# Reading the interface between a minibinder and RidA

The starting design was a helical, 67-residue minibinder modelled against the enamine deaminase RidA from a Gammaproteobacteria bacterium. Every structure and outcome here came from computer prediction, with nothing measured at the bench.

Target: MLQKITPDGIMKPFNNAYSHGVVIPPDAHVLHISGQIGARSNGVVPEDAEEQAENVWQNVMTILGAADMTALNLVKITAYIVDETVFPFYAAARQRILDGLEPPASTAIFVPRLVLPEWKLEVEVIAASRN

Starting binder: RPSEKEERELQRVIRVIEAMLEVMDPESREKYKKEFEEILESGLSPEELEAALRSLIRKARRDMPIQ

The binder's first helix laid V16, A19 and M20 over a hydrophobic patch around target P88 and F89, while V23 met target A91, A92 and Q95. On either side, binder R15 formed a salt bridge with target E50, and binder E22 with target R96. The binder's tail (M64, P65, Q67) reached target F87, P88, F14, A17 and Y18.

Each mutant was compared with the reference, the best design up to that point.

## 1. Positions 15 and 16

R15→M with V16→T was predicted to be severely damaging, leaving no reliable binding pose. Methionine could not keep arginine's salt bridge to target E50, and threonine brought a hydroxyl where valine had packed against target T85, P88 and F89. Either could have been responsible.

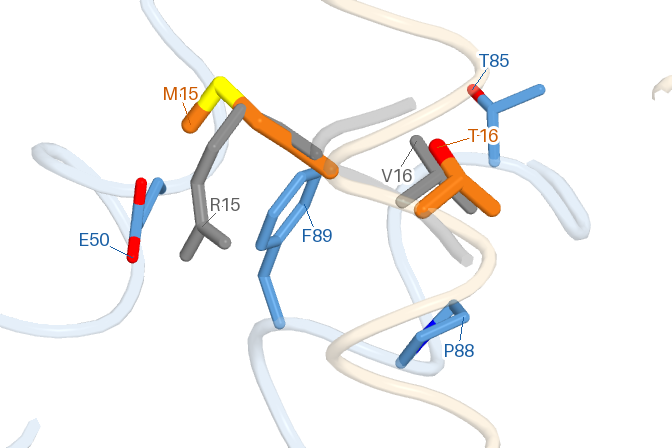
R15→M and V16→T near target E50, T85, P88 and F89, with old side chains gray, new ones orange and target residues blue. Here and below, any dashes link polar atoms that lie close in one sampled model; the text counts only contacts that most of the models share.

## 2. Positions 61, 64 and 67

R61→F, M64→G and Q67→H left predicted affinity about the same, so the reference stayed. Arginine had only grazed target F110, whereas phenylalanine packed against target E84, F87, P88 and F110. Glycine gave up methionine's packing on target F87 and P88, and histidine traded target Y18 for F14. Gains and losses may have cancelled.

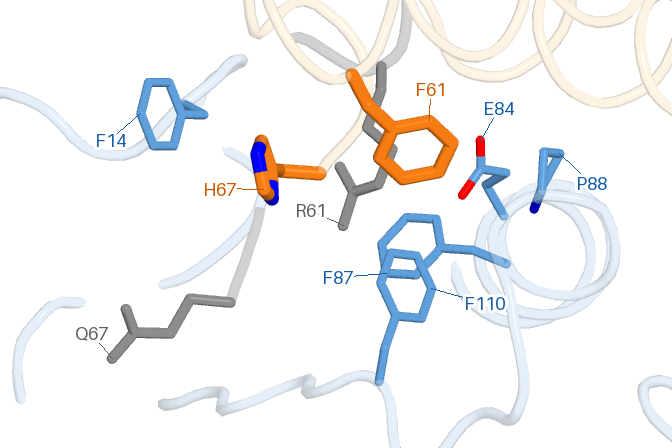
R61→F and Q67→H near target F14, E84, F87, P88 and F110, with the old binder overlaid on the new pose.

## 3. Positions 22, 65 and 67

With E22→Q, P65→Y and Q67→Y, the modelled interaction got weaker. Neutral glutamine lost the salt bridge to target R96 and the hydrogen bond with Q95. Binder Y65 only brushed the target where proline had packed on F14 and A17, while binder Y67 kept the contact with target Y18.

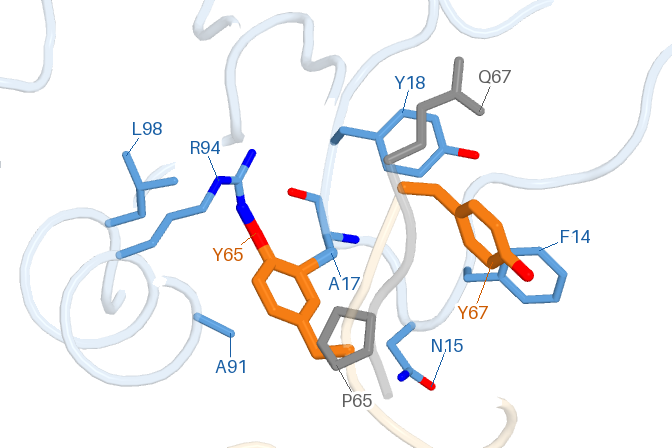
P65→Y and Q67→Y among target F14, N15, A17, Y18, A91, R94 and L98.

## 4. Positions 16, 23 and 65

Predicted affinity fell sharply with V16→G, V23→L and P65→E, and no dependable pose remained. Glycine removed a side chain from the hydrophobic patch and favors helices poorly. Leucine may also have crowded target A91, A92 and Q95, and glutamate put a charge where proline had packed.

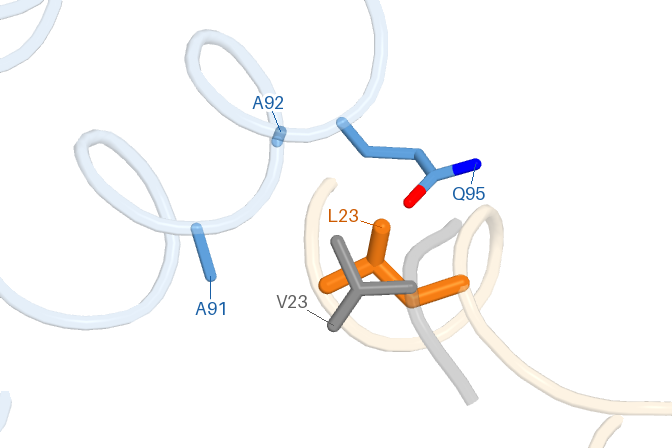
V23→L beside target A91, A92 and Q95.

## 5. Positions 12, 25 and 66

R12→F, D25→E and I66→L were expected to enhance affinity, and this mutant became the reference. Arginine had made no stable contact, but phenylalanine packed on target T85 and F89, extending the hydrophobic face. Binder E25 and L66 turned glancing contacts into packing on target N15 and F14, respectively. Any of the three could have contributed.

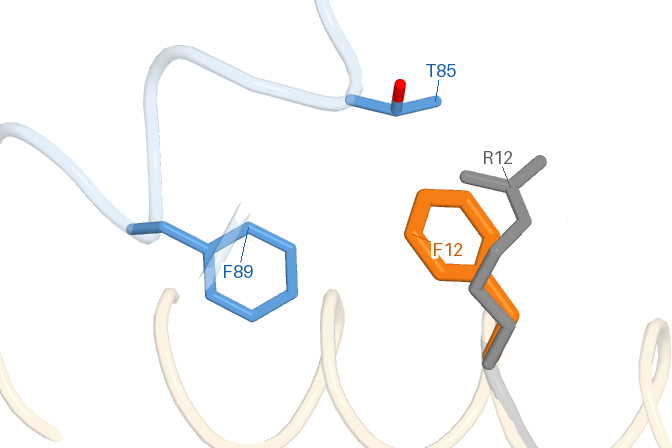
R12→F beside target T85 and F89.

## 6. Positions 22, 25 and 58

E22→I, E25→A and R58→F were predicted to be tolerated, without displacing the reference. Isoleucine lost the salt bridge to target R96 but kept the backbone hydrogen bond with Q95. Alanine hardly reached target N15, and phenylalanine found no steady partner. The salt bridge therefore looked dispensable here.

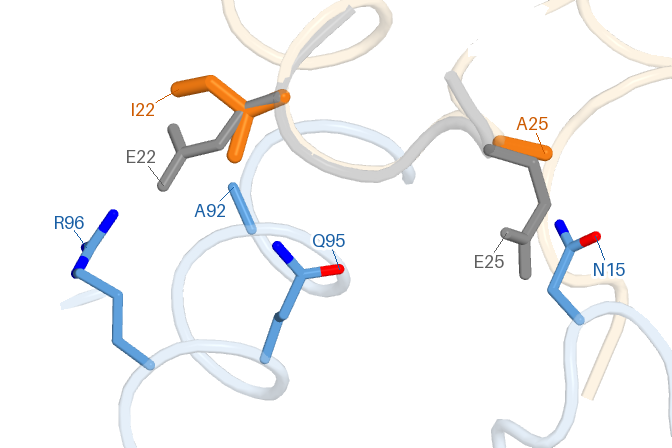
E22→I and E25→A with target N15, A92, Q95 and R96.

## 7. Positions 16 and 67

V16→D with Q67→W was expected to hurt badly, and the model could no longer place the binder with confidence. Burying a carboxylate against target P88 and F89 would be costly, making aspartate the likelier culprit, although bulky tryptophan near target Y18 could not be excluded.

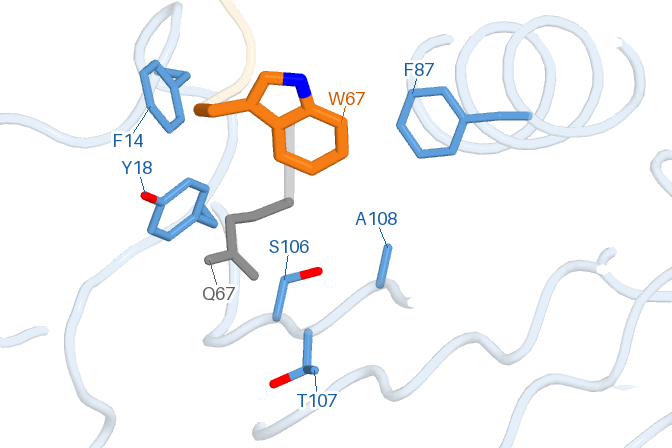
Q67→W, overlaid on the earlier pose, near target F14, Y18, F87, S106, T107 and A108.

## 8. Positions 25 and 64

E25→D and M64→G decreased predicted affinity. The shorter aspartate scarcely reached target N15, and glycine abandoned target F87 and P88. Binder P65 and L66 lost their packing too, suggesting a loosened tail. Unlike mutant 2, this one had no F61 to offset the glycine.

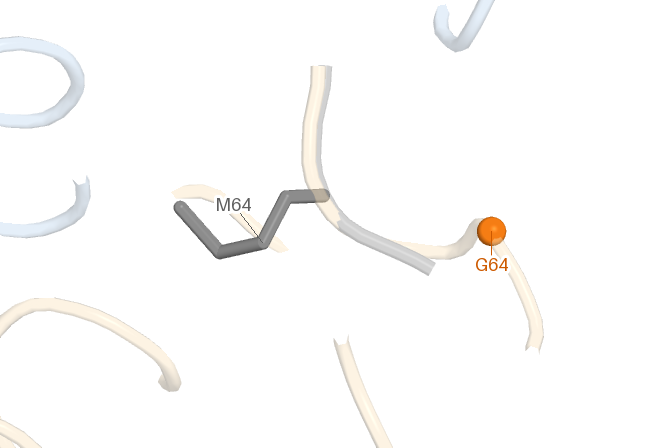
M64→G, with the old binder overlaid on the new pose and no target residue close enough to draw.

## 9. Positions 22, 23 and 65

E22→S, V23→S and P65→H were expected to reduce affinity drastically, with no trustworthy pose. Small, polar serine was a poor substitute for valine against target A91 and A92, and proline's fit against target N15 and A17 was replaced as well. These probably mattered more than the salt bridge, already lost harmlessly in mutant 6.

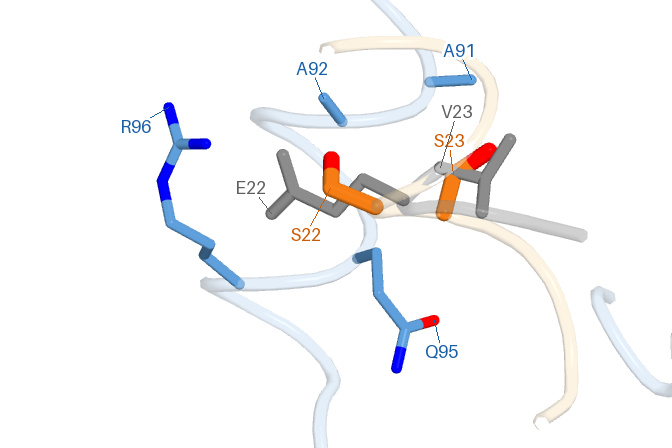
E22→S and V23→S facing target A91, A92, Q95 and R96.

## 10. Positions 58 and 64

Predicted affinity increased with R58→H and M64→L, and both were carried forward. Histidine packed on and hydrogen-bonded to target E84, which arginine had barely reached, although binder R61 lost its salt bridge to that residue. Leucine kept hydrophobic contact with target F87 but not P88.

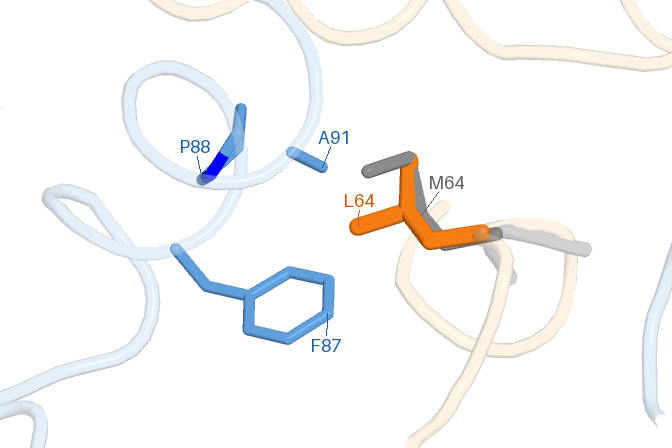
M64→L beside target F87, P88 and A91.

## 11. Positions 12 and 25

F12→Q with E25→L made little difference to the modelled interaction, and neither was kept. Glutamine gave up the ring's packing on target T85 and F89, while leucine still packed on target N15. New contacts from binder I57 to target E84 and binder D63 to target N15 may have compensated.

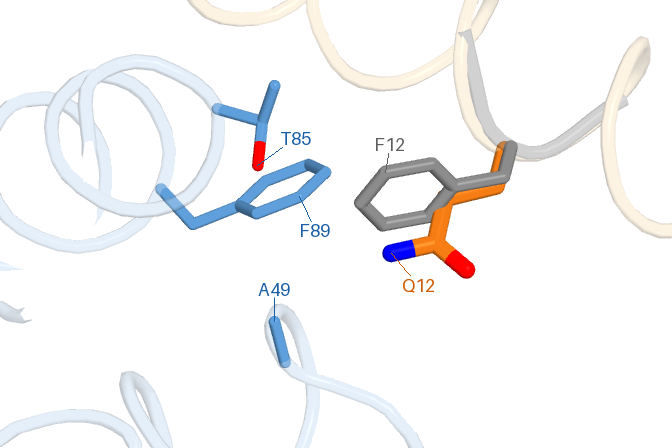
F12→Q near target A49, T85 and F89.

## 12. Positions 12 and 66

The pair F12→L and L66→F was expected to reduce affinity. Leucine held target F89 but lost T85, phenylalanine still met target F14, and binder H58 stopped packing on target E84. Since glutamine at 12 had been tolerated in mutant 11, the contacts did not clearly explain this drop.

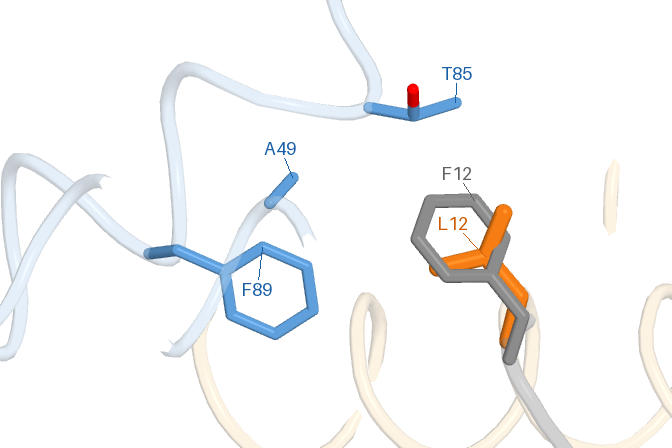
F12→L near target A49, T85 and F89.

## 13. Positions 15, 61 and 67

R15→W, R61→L and Q67→K were predicted to be highly damaging, and no convincing pose emerged. Tryptophan could not replace arginine's salt bridges to target D48 and E50, a plausible cause. Binder Q67 had also packed on target F14 and Y18 and made a backbone hydrogen bond with S106, whereas binder R61 had contributed little contact.

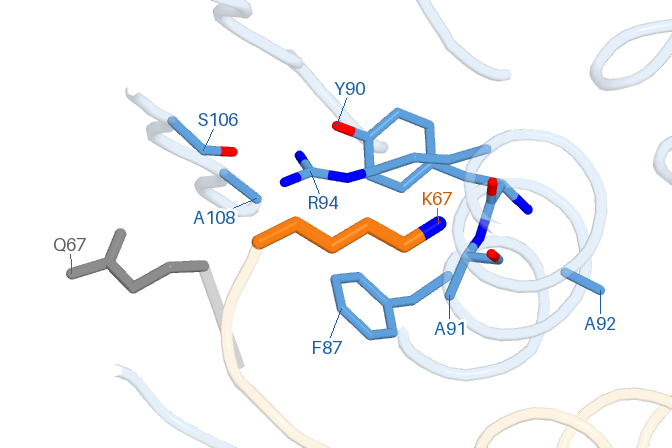
Q67→K, overlaid on the earlier pose, near target F87, Y90, A91, A92, R94, S106 and A108.

## 14. Positions 61, 63 and 65

The modelled interaction weakened with R61→K, D63→S and P65→I. Lysine gained a salt bridge to target E84, but serine made no steady contact and isoleucine packed on target F87 instead of N15. Binder Q67 shifted from target Y18 toward N15, suggesting that the tail had rearranged without proline's rigid ring.

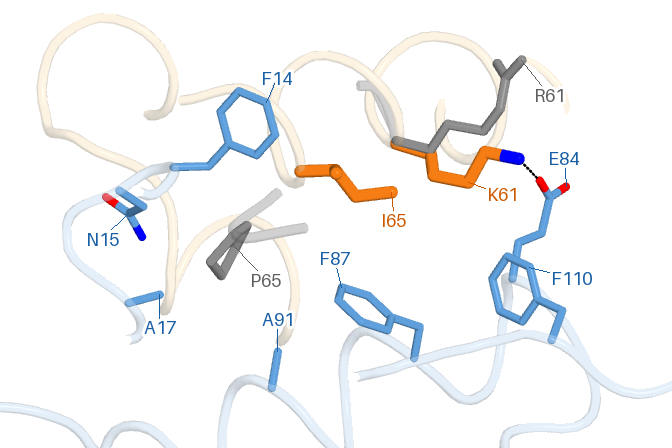
R61→K and P65→I with target F14, N15, A17, E84, F87, A91 and F110.

## 15. Positions 57 and 65

I57→N with P65→H brought a large decrease in predicted affinity. Asparagine hydrogen-bonded to the backbone of target E84, and histidine packed on target F14 and F87. However, binder E25, L66 and Q67 lost their packing on target N15, F14 and Y18, respectively. The new contacts apparently could not pay for the disturbed tail.

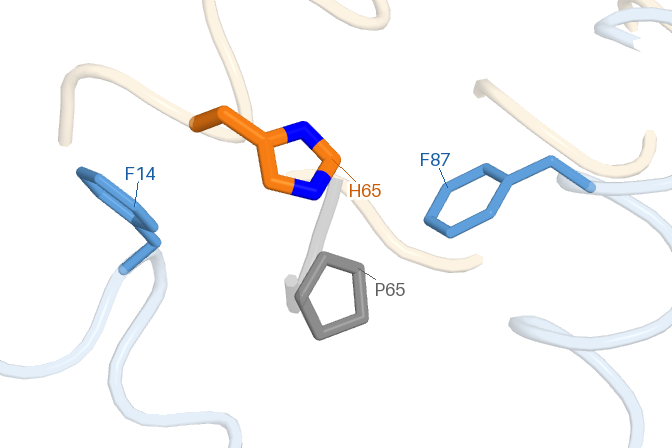
P65→H near target F14 and F87, with the old binder overlaid on the new pose.

## 16. Positions 61 and 63

R61→F with D63→N was predicted to be advantageous, and both were kept. Where arginine had only skimmed target E84, phenylalanine packed on it and on the aromatic F87 and F110. Binder N63 gained a backbone hydrogen bond with target N15. Unlike in mutant 2, the ring arrived with position 64 still hydrophobic, which may have let its benefit show.

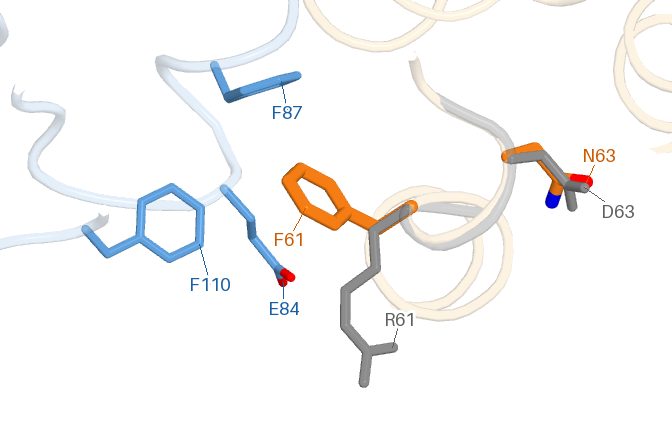
R61→F and D63→N with target E84, F87 and F110.

## What this target wants

Mutant 16 was the best design overall, with a confidently modelled interface and far higher predicted affinity than the start. It carried R12→F, D25→E, R58→H, R61→F, D63→N, M64→L and I66→L.

Final binder: RPSEKEERELQFVIRVIEAMLEVMEPESREKYKKEFEEILESGLSPEELEAALRSLIHKAFRNLPLQ

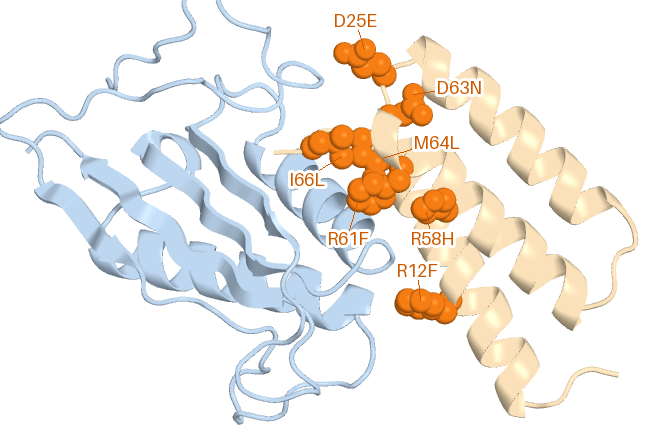
The final complex, with the target pale blue, the binder pale orange and side chains that differ from the start as orange spheres.

Since replacements always came in groups, preferences at single positions remained inferences. The predictions favored compact hydrophobic residues at binder 16, 19, 20 and 23 over the target's P88–A92 surface, with arginine at 15 facing target D48 and E50. Every mutant that altered binder R15, V16 or V23 lost its pose.

Around that core, they favored phenylalanine at binder 61 against target F87 and F110, leucine at 64 against F87, and histidine at 58 for target E84. Phenylalanine at binder 12 suited target T85 and F89 but was not essential, and positions 22 and 25 allowed some variety. In the tail, binder N63, P65, L66 and Q67 engaged the target's F14–Y18 loop.

The predictions argued against polar residues or glycine in the hydrophobic core, removing the charge at binder 15, and replacing binder P65, which accompanied a loss every time it was tried.